The part of FlbD, a flagellar protein from Bacillales, that this nanobody covers is a mixed surface. A patch of aromatic side chains lies along its strands, with positive charge at the edges, and beside it runs a loop that offers a proline, a leucine, an acid and exposed backbone. A binder has to satisfy greasy, charged and polar neighbours within a small area. Every statement about binding below is a prediction drawn from a computed rating of a modelled interface, and the structures are models too; nothing here was measured.

Target, FlbD: MIQLTNFKGSTFTINAMYIEKIESLPDTTITLVNGRKYFVQESETDVIQLSTAFYQAIGFKSWHMQAGEEDGR

Starting nanobody: QVQLQESGGGLVQPGGSLRLSCSASGSSLPIQIMGWYRQALGKQRELVANIALSGRTYYIDSVKGRFTISRDNAKNMVYLQMNSLKPEDTAVYFCNARLNDESRGGEISSYWGQGTQVTVSS

In the starting model the three CDRs divided the work. In CDR1, Q32 lay against the target's F7 and F39 and hydrogen-bonded to its D27, while I33 touched D27 and F39. CDR2 covered the loop: N50 hydrogen-bonded to the backbone of L25, A52 and Y58 sat against P26, with Y58 also reaching L25, and R56 held P26 and paired with the acid D27. In CDR3, R98 lay on F39, E102 formed a salt bridge with K8, and E107 did the same with R36 while also touching Y38. I108 joined its backbone to that of K37 and rested its side chain on K37, Y38 and F39. One blemish was R104, a positive charge close to the target's R36.

The first mutant was R56K/R98Q. Following R56K/R98Q, the binder–target complex showed improved predicted binding, and both mutations were carried forward. K56 kept its contact with P26 but lost R56's hydrogen bond to the P26 backbone and its salt bridge with D27. Q98 still lay on F39, now without a charge. Swapping a charged group for a neutral one against an aromatic ring may have helped, but the two mutations came together and neither can be given the credit.

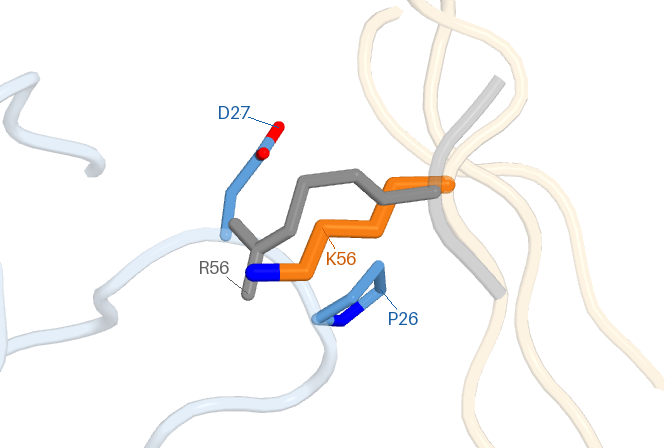
R56K in CDR2, with the old side chain in gray, the new one in orange and the target's P26 and D27 in blue. Here and below, any dashes link polar atoms that lie close in one sampled model; the discussion ignores those that don't recur across predictions.

Next came I33V in CDR1. Judged against the running best, I33V conferred improved predicted binding to the target, and V33 was carried forward. I33 had touched both D27 and F39; the smaller V33 kept only F39. The likely reading is that the contact with F39, apolar against aromatic, was the useful part, and that brushing the charged D27 with a greasy side chain had been worth little.

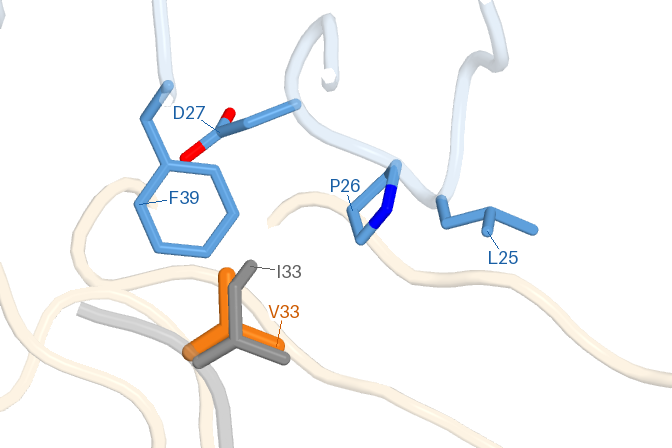
I33V beside the target's L25, P26, D27 and F39.

G106N put a polar side chain on a CDR3 glycine that had barely met Y38. G106N left the predicted hold of the binder on the target, versus the running best, about as it was, so G106 stayed. N106 hydrogen-bonded to the target's N6 and lay against F12, but the binder's E102 lost its packing contact with K8. The new contacts may have been offset by that loss.

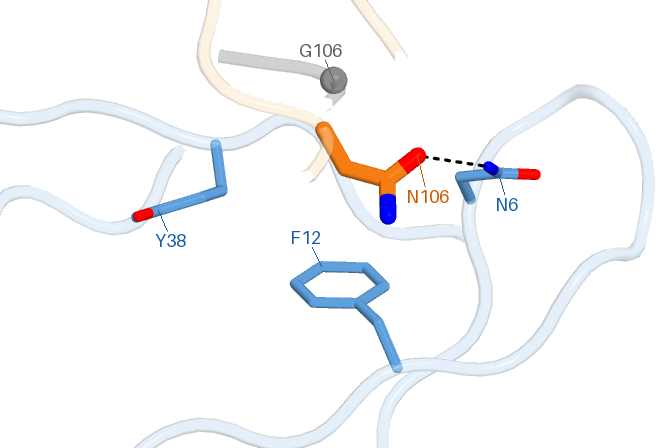
G106N beside the target's N6, F12 and Y38.

N50T changed the CDR2 residue that bonds to the target's loop. Following N50T, the complex showed impaired predicted binding, and N50 was kept. T50 still hydrogen-bonded to the backbone of L25, just as N50 had, so the listed contacts do not explain the loss. What they do show is that keeping this one bond was not enough.

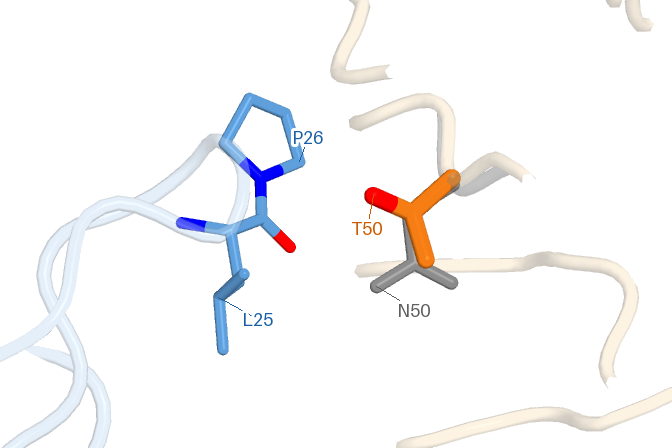
N50T beside the target's L25 and P26.

A52G removed a single methyl group from CDR2. Judged against the running best, A52G conferred diminished predicted binding to the target, and A52 stayed. The alanine had rested on P26; the glycine only grazed P26 and D27. Losing a small apolar contact with the proline is a plausible cause.

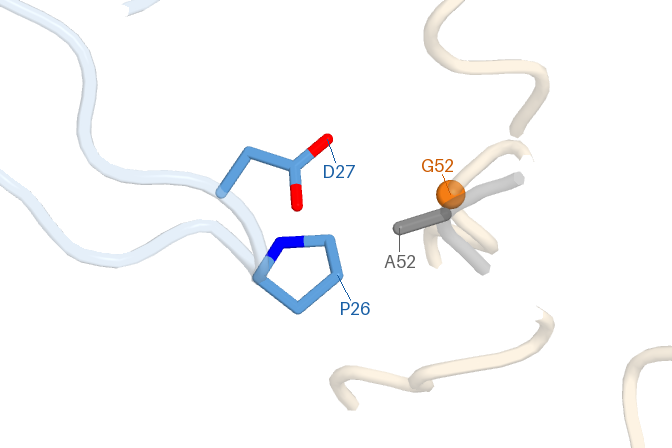
A52G beside the target's P26 and D27.

N50Y returned to position 50 with a large aromatic ring. N50Y left the predicted hold of the binder on the target much looser than the running best's, and it was dropped. Y50 kept the hydrogen bond to the backbone of L25 and added contact with L25 itself, and the backbone of the binder's P30 gained a hydrogen bond to K8. Against that, Y58 lost its contacts with both L25 and P26. The bulk of the new ring probably displaced the tyrosine that had been covering the loop.

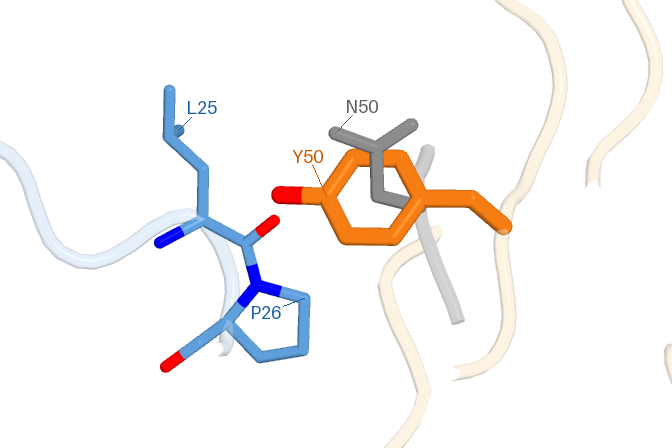
N50Y beside the target's L25 and P26.

E107L exchanged a CDR3 acid for a greasy side chain of similar size. Following E107L, the complex showed impaired predicted binding, and E107 remained. L107 still lay against R36 and Y38, but the salt bridge with R36 was gone. Since the packing survived, the missing negative charge opposite an arginine is the likeliest reason.

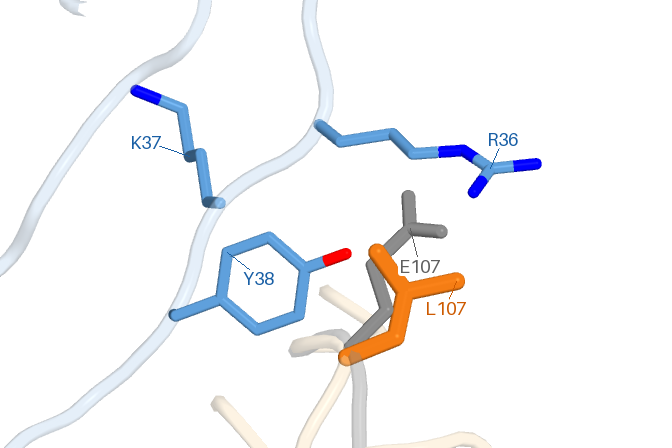
E107L beside the target's R36, K37 and Y38.

Q32H, in CDR1, replaced one polar side chain with another that carries a ring. Judged against the running best, Q32H conferred diminished predicted binding to the target, so Q32 stayed. H32 reproduced every listed contact: F7, F39 and the hydrogen bond to D27. The contacts therefore give no reason for the drop.

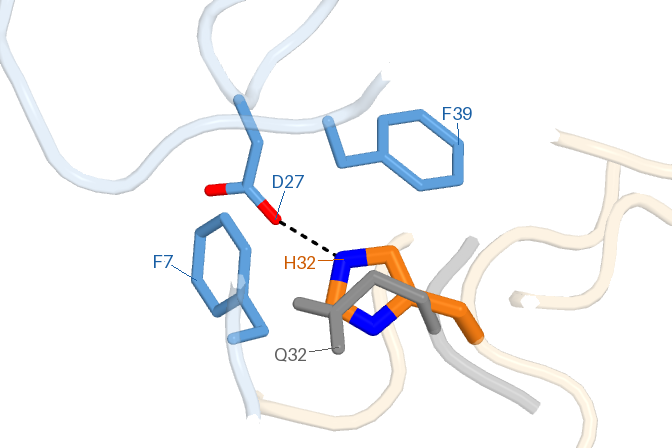
Q32H beside the target's F7, D27 and F39.

G106L tried a greasy side chain on the CDR3 glycine. G106L left the predicted hold of the binder on the target about where the running best had it, and G106 was retained. L106 reached N6 and K8, where the glycine had hardly touched the target. Those neighbours are polar and charged, so an apolar side chain may have had little to gain from them.

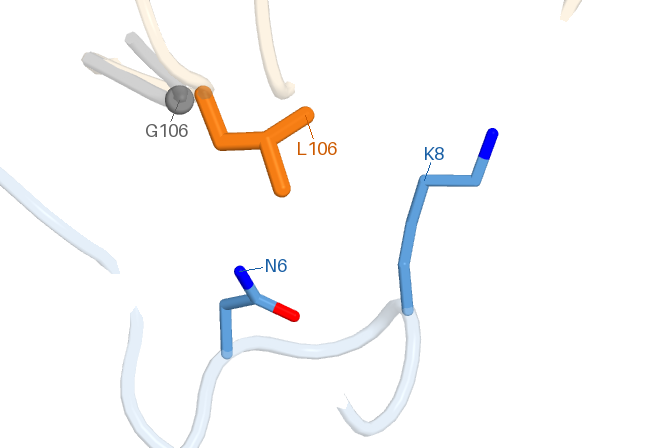
G106L beside the target's N6 and K8.

N100S shortened a CDR3 side chain at the fringe of the aromatic patch. Following N100S, the complex showed improved predicted binding, and S100 was carried forward. N100 had only grazed F7 and F39, and S100 only grazed F39. With so little contact before or after, the model does not show where the gain came from.

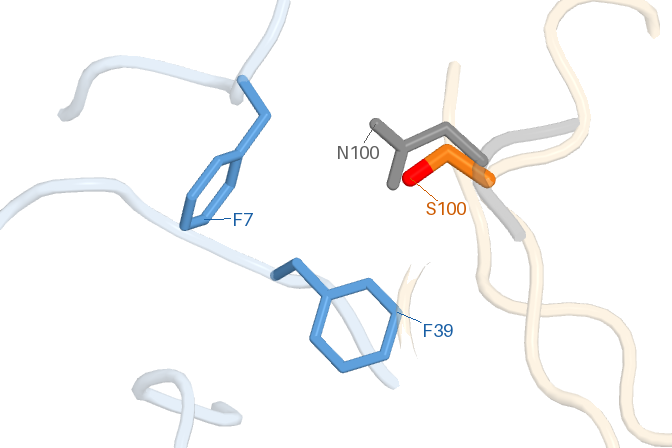
N100S beside the target's F7 and F39.

Q98Y placed an aromatic ring where Q98 had been lying on F39. Judged against the running best, Q98Y conferred greatly diminished predicted binding to the target, and Q98 was kept. The modelling did not settle on a reliable placement for this mutant, so there are no contacts to interpret. Two aromatic rings might have been expected to stack well here, but the prediction gave that idea no support.

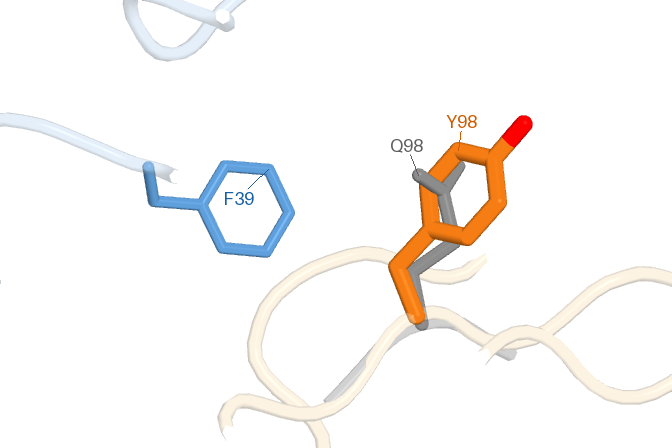
Q98Y beside the target's F39.

Y58W swapped one large aromatic for another in CDR2. Y58W left the predicted hold of the binder on the target, versus the running best, about as it was, and Y58 stayed. W58 covered L25 and P26 as the tyrosine had, and the binder's framework residue L47 picked up a contact with L25. Either flat aromatic side chain seems able to cover this greasy stretch of loop.

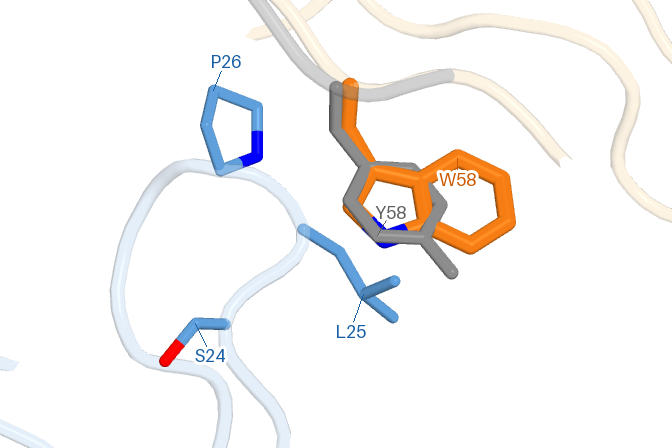
Y58W beside the target's S24, L25 and P26.

G105W put the largest side chain of all on the other CDR3 glycine, a neighbour of G106. Following G105W, the complex showed severely impaired predicted binding, and G105 was kept. Where the glycine had only skimmed Y38, W105 lay against both F12 and Y38. On contacts alone that looks like a gain. Bulk that this part of the loop could not accommodate is a possible cause, though the contacts do not show it.

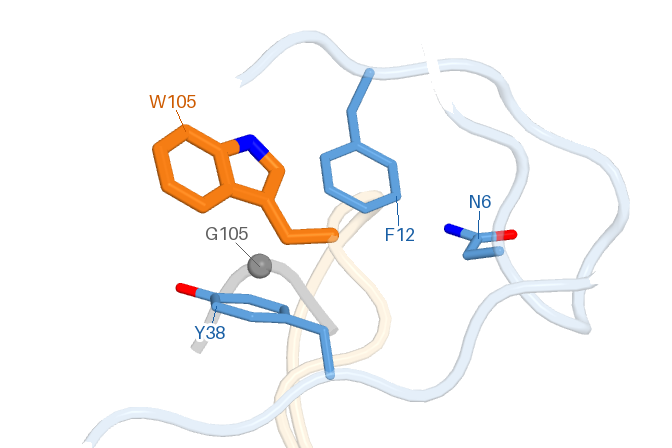
G105W beside the target's N6, F12 and Y38, with the old binder laid onto the new pose.

E102R reversed the charge on the CDR3 residue facing the target's K8. Judged against the running best, E102R conferred diminished predicted binding to the target, and E102 remained. The glutamate had touched K8 and formed a salt bridge with it; the arginine instead brought a second positive charge close to the lysine. Repulsion in place of attraction is the natural explanation.

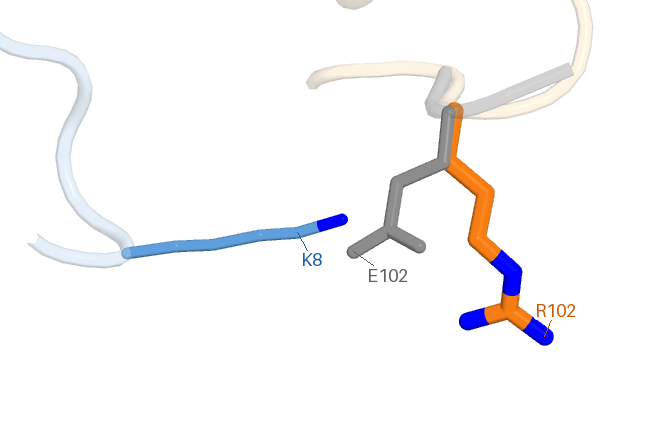
E102R beside the target's K8.

Q98F/G106Y set two aromatic rings into CDR3 at once. Q98F/G106Y left the predicted hold of the binder on the target far looser than the running best's, and neither mutation was kept. F98 still lay on F39 and Y106 gained contact with N6, but E102 lost both its packing and its salt bridge with K8. Losing that charge pair probably hurt. Which mutation caused it cannot be said, since they were made together.

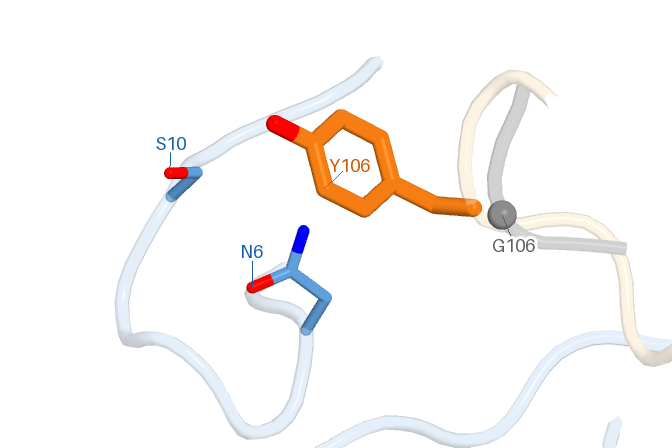
G106Y, from the mutant Q98F/G106Y, beside the target's N6 and S10.

T57L/Q98V paired a greasy change at the edge of CDR2 with another at position 98. Following T57L/Q98V, the complex showed severely impaired predicted binding, and the running best stood. Before the change, T57 had only grazed P26 while Q98 lay on F39. The mutant had no dependable modelled placement, so its contacts cannot be read, and the blame cannot be divided between the two mutations.

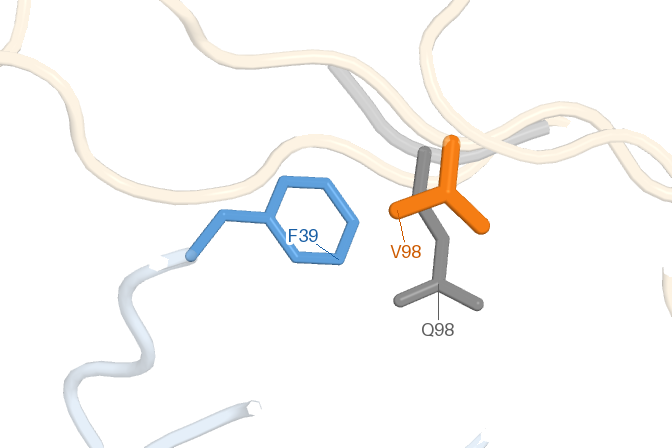
Q98V, from the mutant T57L/Q98V, beside the target's F39.

V33I restored the original isoleucine in CDR1, now in a binder that also carried S100. Judged against the running best, V33I conferred no clear change in predicted binding to the target, and V33 stayed. I33 recovered the contact with D27 and kept the one with F39. That again suggests the extra touch on D27 was worth little, and that either apolar side chain serves against F39.

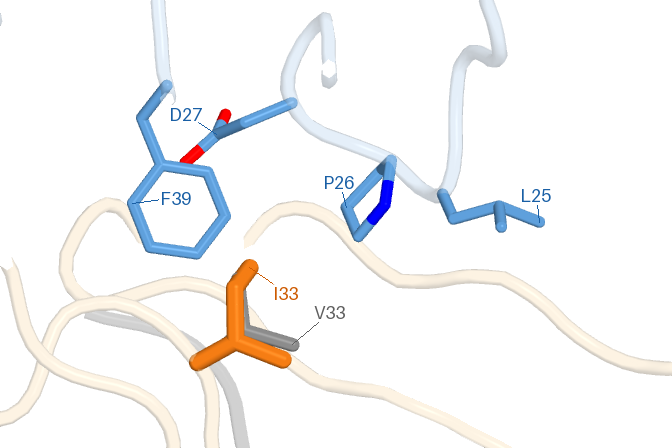
V33I beside the target's L25, P26, D27 and F39.

G106N was then made again, this time with S100 in place of N100. G106N left the predicted hold of the binder on the target tighter than the running best's, and N106 was carried forward. It hydrogen-bonded to N6 and lay against F12, as before, and now against Y38 as well. E102 gave up its salt bridge with K8 but gained hydrogen bonds to N6 and S10. This polar network may be what paid off. Because the same mutation had made no clear difference earlier, its benefit may depend on the rest of the binder, and deserves some caution.

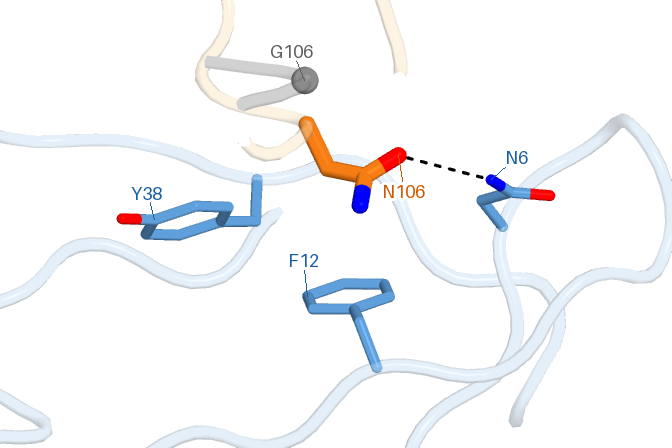
G106N, in the binder carrying S100, beside the target's N6, F12 and Y38.

N106T tested whether another polar side chain could do the asparagine's job. Following N106T, the complex showed severely impaired predicted binding, and N106 stayed. T106 merely grazed N6, K37 and Y38; its hydrogen bond to N6 was gone, as were those from E102 to N6 and S10. Threonine is shorter and lacks the amide, which probably left it unable to stand in for asparagine.

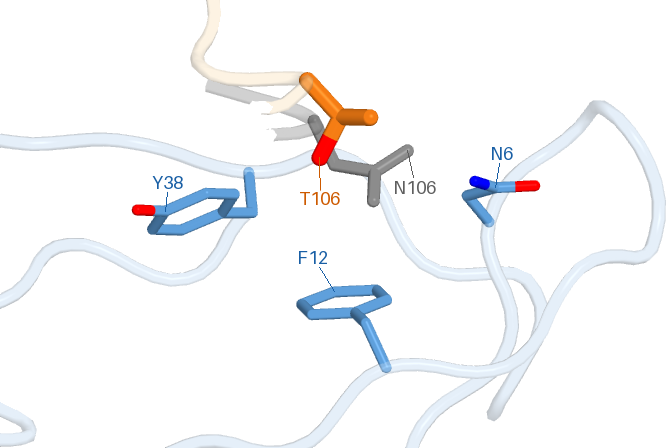
N106T beside the target's N6, F12 and Y38.

The last running best, and so the best design overall, was the starting nanobody with I33V, R56K, R98Q, N100S and G106N. Its predicted binding was far better than the start's, and its modelled interface was a confident one.

Best design: QVQLQESGGGLVQPGGSLRLSCSASGSSLPIQVMGWYRQALGKQRELVANIALSGKTYYIDSVKGRFTISRDNAKNMVYLQMNSLKPEDTAVYFCNAQLSDESRGNEISSYWGQGTQVTVSS

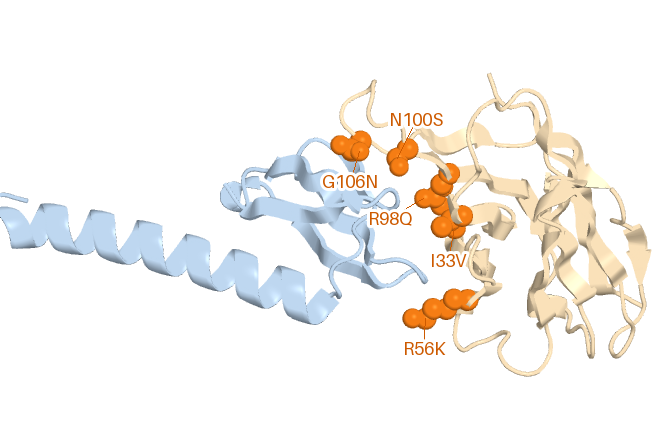
The whole modelled complex, with the target in pale blue, the binder in pale orange and the side chains that differ from the start as orange spheres.

What the predictions favor for this target is a binder that matches each patch with its own chemistry. Over the loop at L25 and P26, position 58 wants a broad aromatic, tyrosine or tryptophan, and position 52 wants at least alanine's methyl group against the proline. Position 50 is best left as asparagine: threonine and tyrosine both kept its bond to the L25 backbone and both lost ground. Lysine is acceptable at 56, at least alongside Q98, even without a salt bridge to D27.

Around F39, position 33 wants a modest apolar side chain, valine or isoleucine, and Q32 is worth keeping over histidine, for reasons the contacts do not reveal. Glutamine is the safest choice at 98. Tyrosine there was predicted to be much worse, and phenylalanine and valine appeared only in poor double mutants, so they are doubtful rather than excluded. Serine at 100 was favored without a visible cause.

Along the positively charged edge, an acid should face R36 from position 107, and position 102 should stay glutamate, which can pair with K8 or hydrogen-bond to N6 and S10; a positive charge there is to be avoided. Position 106 favors asparagine, which reaches N6 while touching F12 and Y38. Leucine brought no clear gain there and threonine was much worse. Position 105 should not carry a tryptophan. I108, with its backbone pairing to K37, and R104, with its awkward closeness to R36, were never varied, so their value remains open.